# Side-chain replacements in a minibinder against a DUF4258 protein

The target was a protein containing DUF4258, a domain of unknown function, and the sequence used may represent only one domain of it.

Target sequence: MDVILTDHARFEIQRRGIEEADIVAVINRPQQRIPSLKGRTILQSKYFDKTEGKEMLLRIIGKESPKQFIVITAYKTSKVEKYWVKEAKK

The site combined helical, strand and loop surfaces, and was approached by a 76-residue minibinder.

Starting binder: MTEKEKEYAQMVKEMLEVLKNGGKSPSPEKEKEYAKMIAEVSPAIIYSSVEKVLGPEYSREEVREKTSAIYAFFYQ

Predicted complex (target, then binder):
């Protein structure tokens, strides 16, 4: 799947020290895929952030089509519980 | 604050109100206006405008979250 970043997405990941490779990795194998307003798709995964020294959530919001994902924005957040979709207990 | 900065702050305030009201779309004319702003104005200026509208009680993480929500909703 082709990954295309908007100007804002490039600005945000550069400003926050998020690597494009990490964005691509989450898009290829997201832990959660959540539909959003106006037909957007949220792809998100938990990871250990070495700089912050704790678990964080990488959230990617964009427009998904069969052949490409256009990244509108992406950010990392310490507020994992706020955004993590809770599932039935295993 | 320049006249342009006041315009940006007003538009950001309006966009945040749309998001606060459950994302109910504004008029088609307003939606185009907001989309044009975020397409033409640099991301740094948009971020700064959000920061000014929210004020100092909001963390940088919260400002970033609100800025991302604006782009996620209004990008065309």
């Amino acid at each position: 799947m082709d990954v295309i970043l908007t100007d804002h997405a490039r600005f945000e990941i550069q400003r926050r020290g998020i690597e494009e490779a990490d964005i691509v990795a989450v898009i290829n194998r997201p832990q959660q895929r959540i539909p959003s307003l106006k037909g957007r798709t949220i792809l998100q995964s938990k990871y250990f952030d070495k700089t912050e020294g704790k678990e964080m959530l990488l959230r990617i919001i964009g427009k998904e089509s069969p052949k490409q994902f256009i990244v509108i924005t992406a950010y990392k957040t310490s507020k994992v519980e706020k955004y993590w979709v809770k599932e039935a207990k295993k | 604050m320049t006249e342009k900065e006041k315009e940006y702050a007003q538009m950001v305030k309006e966009m945040l109100e749309v998001l606060k009201n459950g994302g109910k779309s504004p008029s088609p004319e307003k939606e185009k206006e907001y989309a044009k702003m975020i397409a033409e104005v640099s991301p740094a200026i948009i971020y700064s405008s959000v920061e000014k509208v929210l004020g100092p009680e909001y963390s940088r993480e919260e400002v970033r979250e609100k800025t991302s929500a604006i782009y996620a909703f209004f990008y065309q």

One target helix presented His8, Phe11, Glu12, Arg15 and Arg16. The target's strands contributed Leu37, Arg40, Ile61, Ile72, Thr73 and Tyr75, and a lysine-rich stretch ran from Thr77 to Tyr83. The binder met this surface mainly through helices 3 and 4 and its C-terminal loop. All structures and outcomes below were computed from predicted complexes, and none was measured.

## Helix 4 and the target's basic surface

The first variant, Glu31Pro + Arg64Trp, left predicted binding essentially unchanged. Binder Arg64 had lain against the like-charged target Arg16, whereas tryptophan spread across target Phe11, Glu12, Arg15 and Arg16. Proline in helix 2 gave up the salt bridge to target Lys38, and binder Glu65 lost polar contacts. Gains and losses may have cancelled.

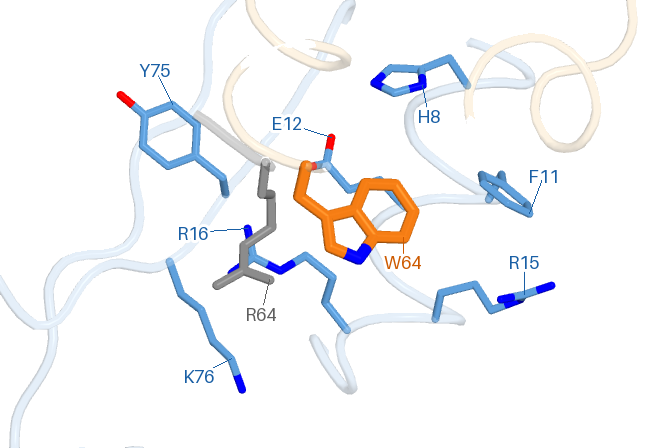
Arg64Trp near target Phe11, Glu12, Arg15 and Arg16, with the old side chain gray, the new one orange and target residues blue. Here and below, any dashes link polar atoms that lie close in one sampled model; some don't hold up in repeat predictions, and the text doesn't count them.

Arg60Glu came out about level with the starting design in the prediction. An arginine close to target Arg15 became a glutamate paired with target Arg16. The contacts did not explain why this apparently favorable charge reversal brought no gain, and the starting design was kept.

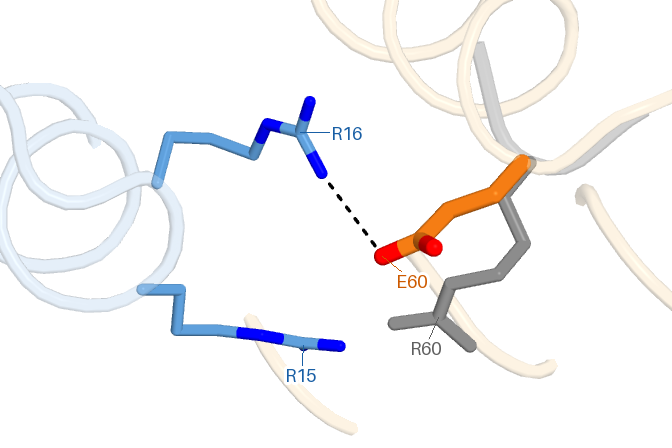
Arg60Glu with target Arg15 and Arg16.

With Glu61Val + Tyr71Phe, predicted binding was reduced. Binder Glu61 had hydrogen-bonded to target Thr77 and Ser78, including the Ser78 backbone, while valine only grazed Thr77. Phenylalanine preserved the contact of Tyr71 with target His8, so the lost hydrogen bonds were the likelier cause, although neither replacement was tested alone.

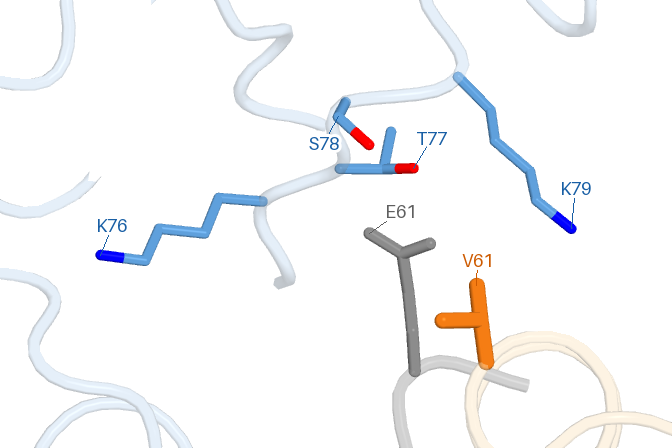
Glu61Val beside target Thr77, Ser78 and Lys79.

## Helix 3 and the C-terminal loop

Pro43Ser + Tyr47Arg came out ahead in the prediction and became the best design so far. In helix 3, Pro43 had rested against target His8 and Phe11; serine kept the Phe11 contact and hydrogen-bonded to His8. Arginine lay along target Arg15, as tyrosine had, and added a salt bridge to target Glu12. These polar bonds plausibly outweighed the like charge of Arg15, but their separate contributions were unknown.

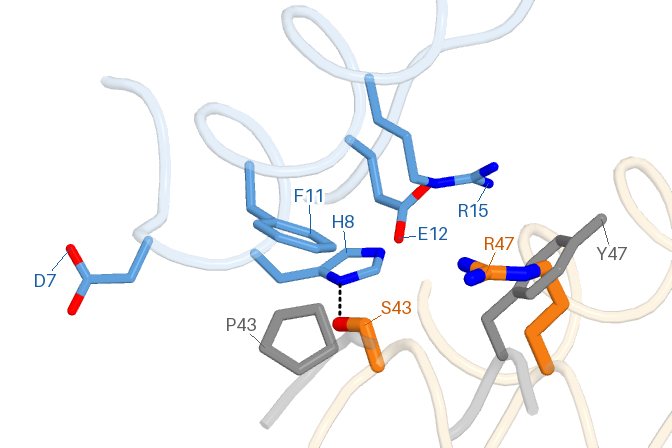
Pro43Ser and Tyr47Arg facing target His8, Phe11, Glu12 and Arg15.

Tyr75His, in the binder's C-terminal loop, sharply reduced predicted binding. Histidine retained the backbone hydrogen bond to target Arg40 and the contact with Ile72, but no longer reached Thr6. The larger tyrosine ring presumably covered this surface more fully.

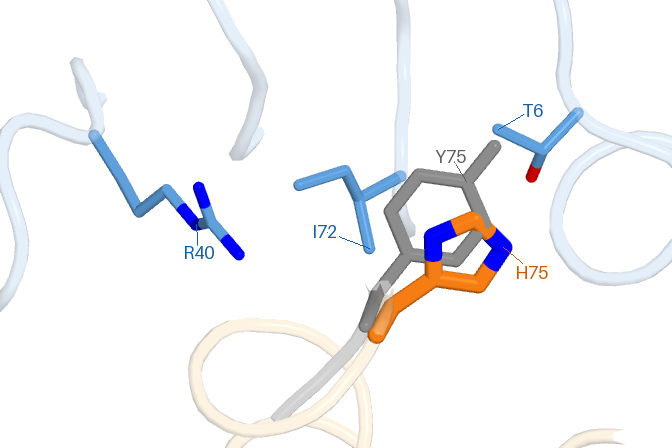
Binder Tyr75His with target Thr6, Arg40 and Ile72.

## The length of helix 4

Gly22Leu + Glu65Lys fell far behind in the prediction, and the binder could not be placed reliably. Its loop residue Gly22 had only brushed target Leu37, but Glu65 had formed a salt bridge with target Lys82 and a hydrogen bond with Tyr83. A positive charge among the target's lysines was a likely liability, though replacing a flexible glycine could also have strained the binder.

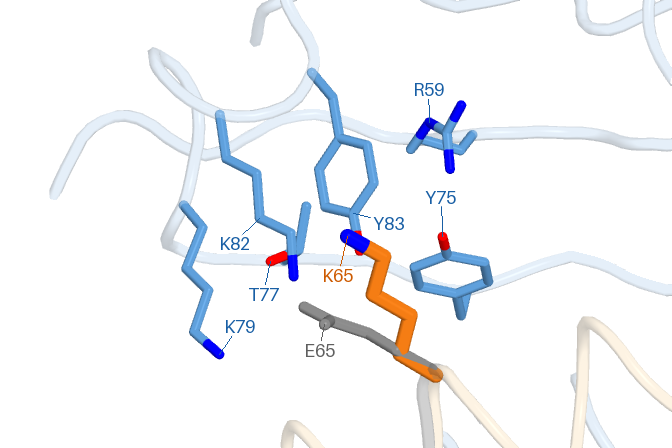
Glu65Lys, laid onto the earlier design's pose, near target Lys79, Lys82 and Tyr83.

Predicted binding improved with Arg64Thr, which was carried forward. Threonine kept the arginine's contacts with target Arg16 and Tyr75 while losing its hydrogen bond to the backbone of target Lys76. Since no contact was gained, the benefit may have come from placing a compact, neutral residue beside the target's arginines.

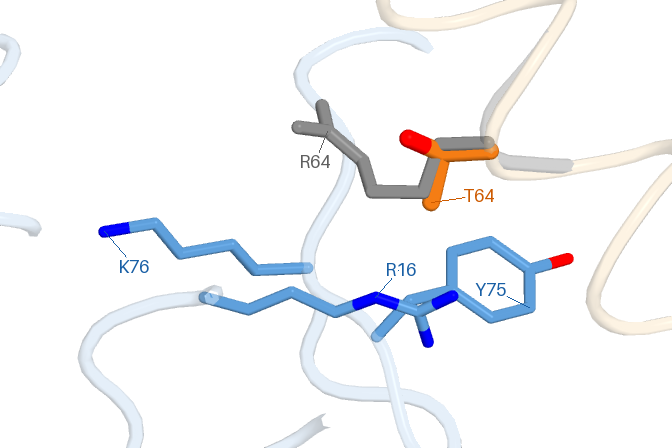
Arg64Thr with target Arg16, Tyr75 and Lys76.

Ala72Gln reduced predicted binding substantially. Like alanine, glutamine touched target Ile61 and bonded through the backbone to Arg40, and it added a hydrogen bond to target Ser36. However, the neighboring binder Phe73 lost its own backbone bond to Arg40, suggesting that the longer side chain disturbed a close fit against the strands.

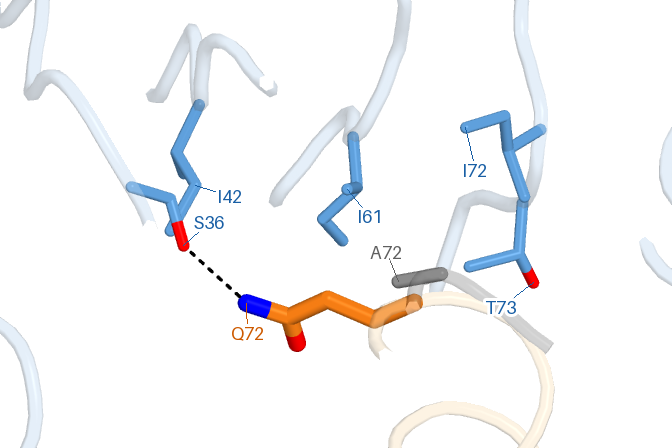
Ala72Gln among target Ser36, Ile42, Ile61 and Ile72.

Arg60Asp + Glu62Asp moved ahead in the prediction and became the best design so far. Asp60 replaced the repulsion from target Arg15 with salt bridges to both Arg15 and Arg16, and Asp62 kept the salt bridge to target Lys79. Helix 3 also gained contacts with target His8 and Phe11. Glutamate at 60 had engaged only Arg16 without benefit, so the shorter acid may have fitted better, but the backgrounds differed and Asp62 may have contributed.

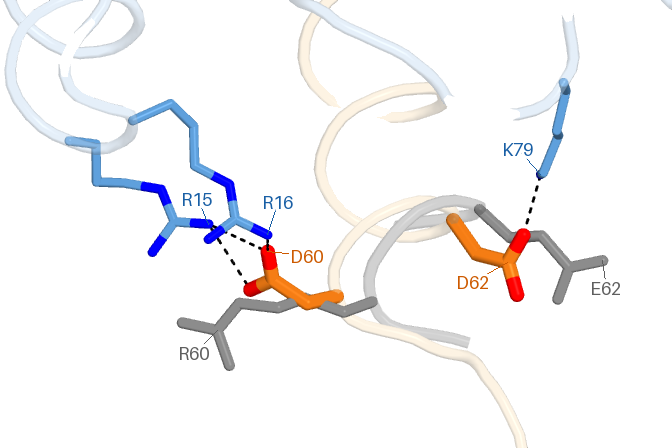
Arg60Asp and Glu62Asp with target Arg15, Arg16 and Lys79.

Glu61Ser + Tyr71Asn came out far behind, with no dependable binding arrangement predicted. Serine was probably too short to reproduce the glutamate's bonds to target Ser78, and asparagine lacked the ring that had met target His8. Either loss could have been responsible.

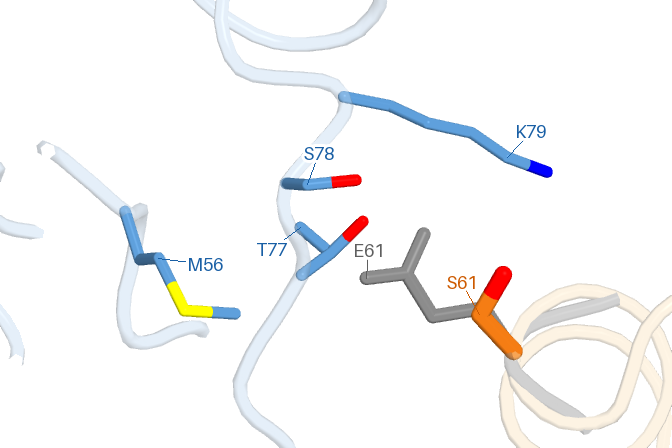
Glu61Ser, laid onto the earlier design's pose, near target Thr77, Ser78 and Lys79.

## Around the target's first helix and adjoining strands

Ser43Ile caused a large fall in predicted binding and left the binder's position uncertain. Serine had hydrogen-bonded to target His8 while fitting against His8 and Phe11. Isoleucine cannot make that side-chain bond, but the starting proline could not either, so its branched bulk was probably part of the problem.

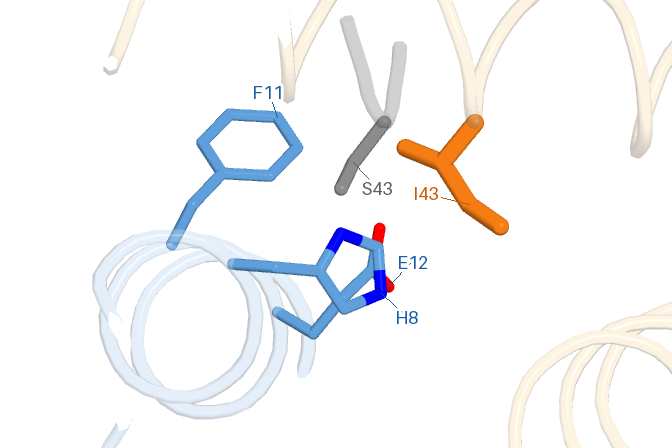
Ser43Ile with target His8, Phe11 and Glu12.

For Asp60Ala + Tyr75Pro, predicted binding was greatly reduced. Alanine lost the salt bridges to target Arg15 and Arg16. Proline gave up the tyrosine's contacts with target Thr6, Lys63 and Ile72 and, having no backbone NH, was also left without the hydrogen bond to Arg40. Separate parts of the interface were thus disrupted at once.

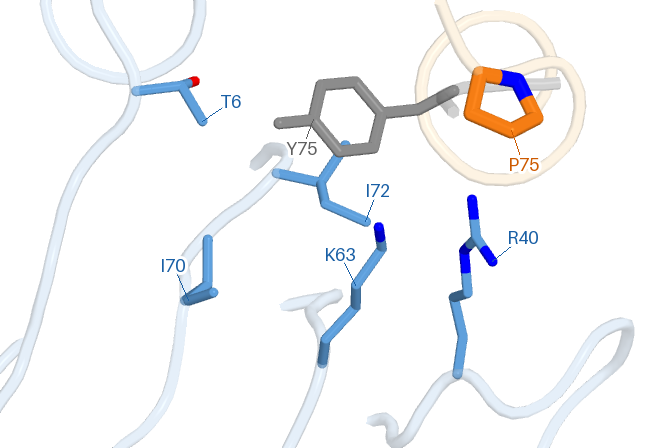
Binder Tyr75Pro with target Thr6, Arg40, Lys63 and Ile72.

Asp60Trp on its own also finished far behind in the prediction. Tryptophan found no stable partner in place of target Arg15 and Arg16, and helix 3 lost contacts with target His8 and Phe11. This suggested that the aspartate's salt bridges helped seat the neighboring helix as well.

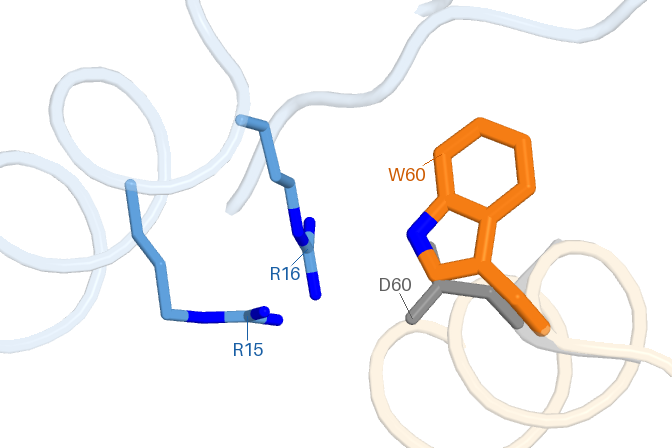
Asp60Trp with target Arg15 and Arg16.

Ser43Phe + Tyr71Trp lowered predicted binding severely, and no trustworthy complex emerged. Both original residues had contacted target His8, the serine also through a hydrogen bond. Enlarging them together probably crowded the histidine, though the effects could not be separated.

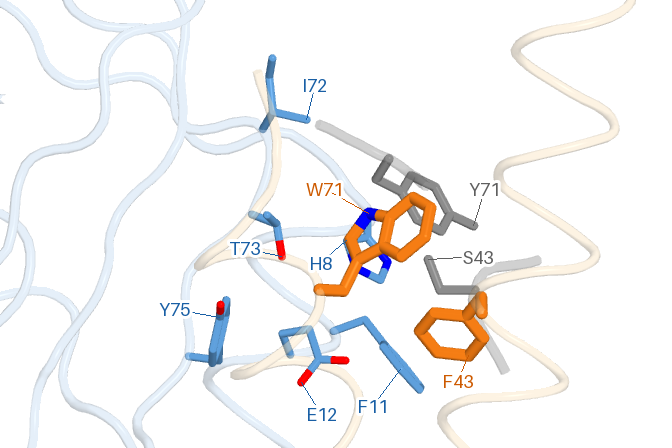
Ser43Phe and Tyr71Trp, laid onto the earlier design's pose, near target His8, Phe11 and Glu12.

Ala44Tyr likewise dropped far behind in the prediction, without a well-defined placement. The alanine's methyl group had sat against target Phe11, where there was apparently too little room for an aromatic ring.

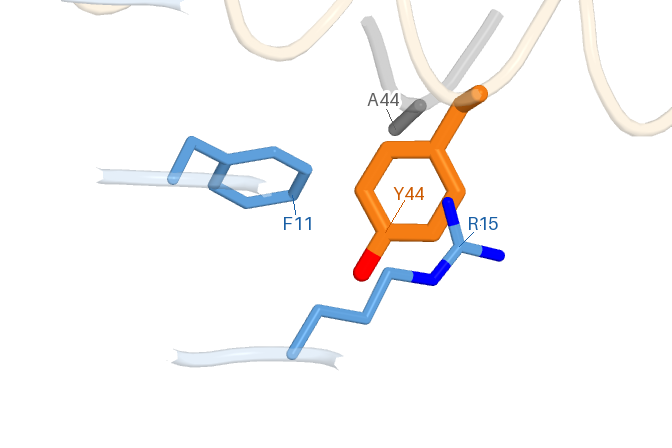
Ala44Tyr beside target Phe11 and Arg15.

Predicted binding was reduced by Ser43Asn + Asp60Gln. Asparagine kept the hydrogen bond to target His8 and the contact with Phe11, but fitted less closely against His8. Neutral glutamine made no lasting contact in place of the aspartate's salt bridges, and binder Ala44 and Arg47 lost touch with Phe11. The pattern resembled that of Asp60Trp, implicating the missing charge without excluding a cost from asparagine.

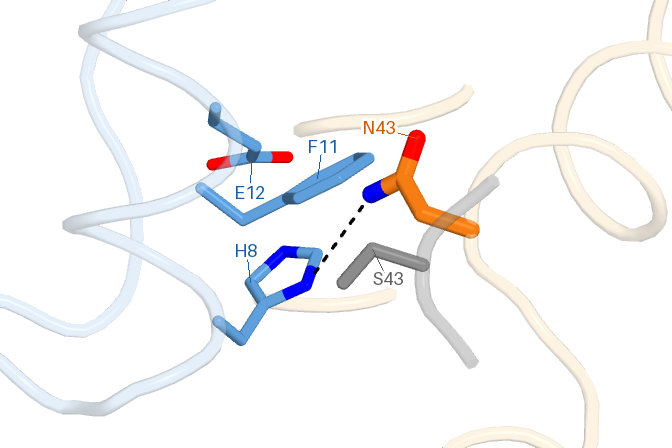
Ser43Asn with target His8, Phe11 and Glu12.

Thr64Asp came out behind in the prediction. Threonine had rested against target Tyr75; aspartate instead formed salt bridges with target Arg15 and Arg16, while binder Asp60 lost its bridges to both. The added acid appeared to compete for partners that were already engaged.

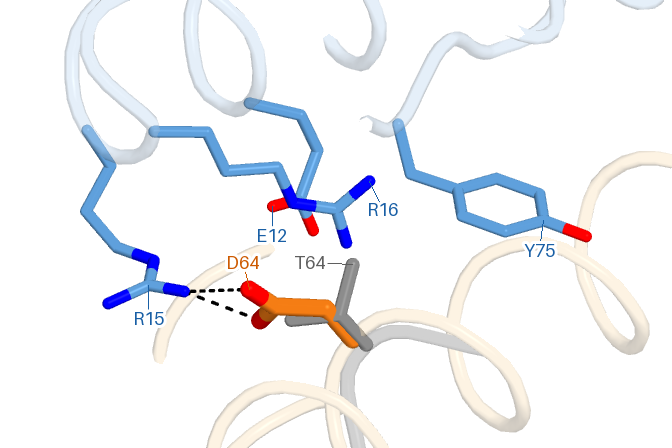
Thr64Asp with target Glu12, Arg15, Arg16 and Tyr75.

## The interface as a whole

The best design overall carried Pro43Ser + Tyr47Arg + Arg60Asp + Glu62Asp + Arg64Thr. Its interface was modelled with confidence, and its predicted binding was much improved over the start.

Final binder: MTEKEKEYAQMVKEMLEVLKNGGKSPSPEKEKEYAKMIAEVSSAIIRSSVEKVLGPEYSDEDVTEKTSAIYAFFYQ

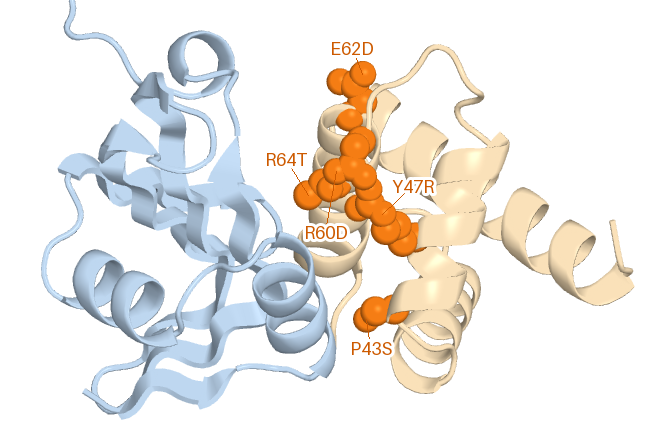
The final complex, with the target pale blue, the binder pale orange and side chains that differ from the start shown as orange spheres.

Against target His8 and Phe11, the predictions favored small binder residues, namely a hydrogen-bonding serine at 43 and alanine at 44, with Arg47 reaching target Glu12. Opposite target Arg15 and Arg16 they favored aspartate at 60 and a compact, neutral threonine at 64. Binder Glu61, Asp62 and Glu65 complemented the target stretch from Ser78 to Tyr83, although their roles were tested only in paired replacements. Toward the binder's C-terminus, the favored arrangement kept Tyr71 against target His8, a small Ala72 against Ile61 and a full tyrosine ring at 75, with binder residues 72, 73 and 75 making backbone bonds to target Arg40.

The predictions argued against bulk at binder positions 43, 44 and 72, a smaller residue at 75, removal of the acid at 60 and a competing acid at 64. Less directly, they disfavored shortening Glu61 or making position 65 positive. On this largely basic site, a new salt bridge or hydrogen bond did not ensure better predicted binding, particularly when it displaced an existing one.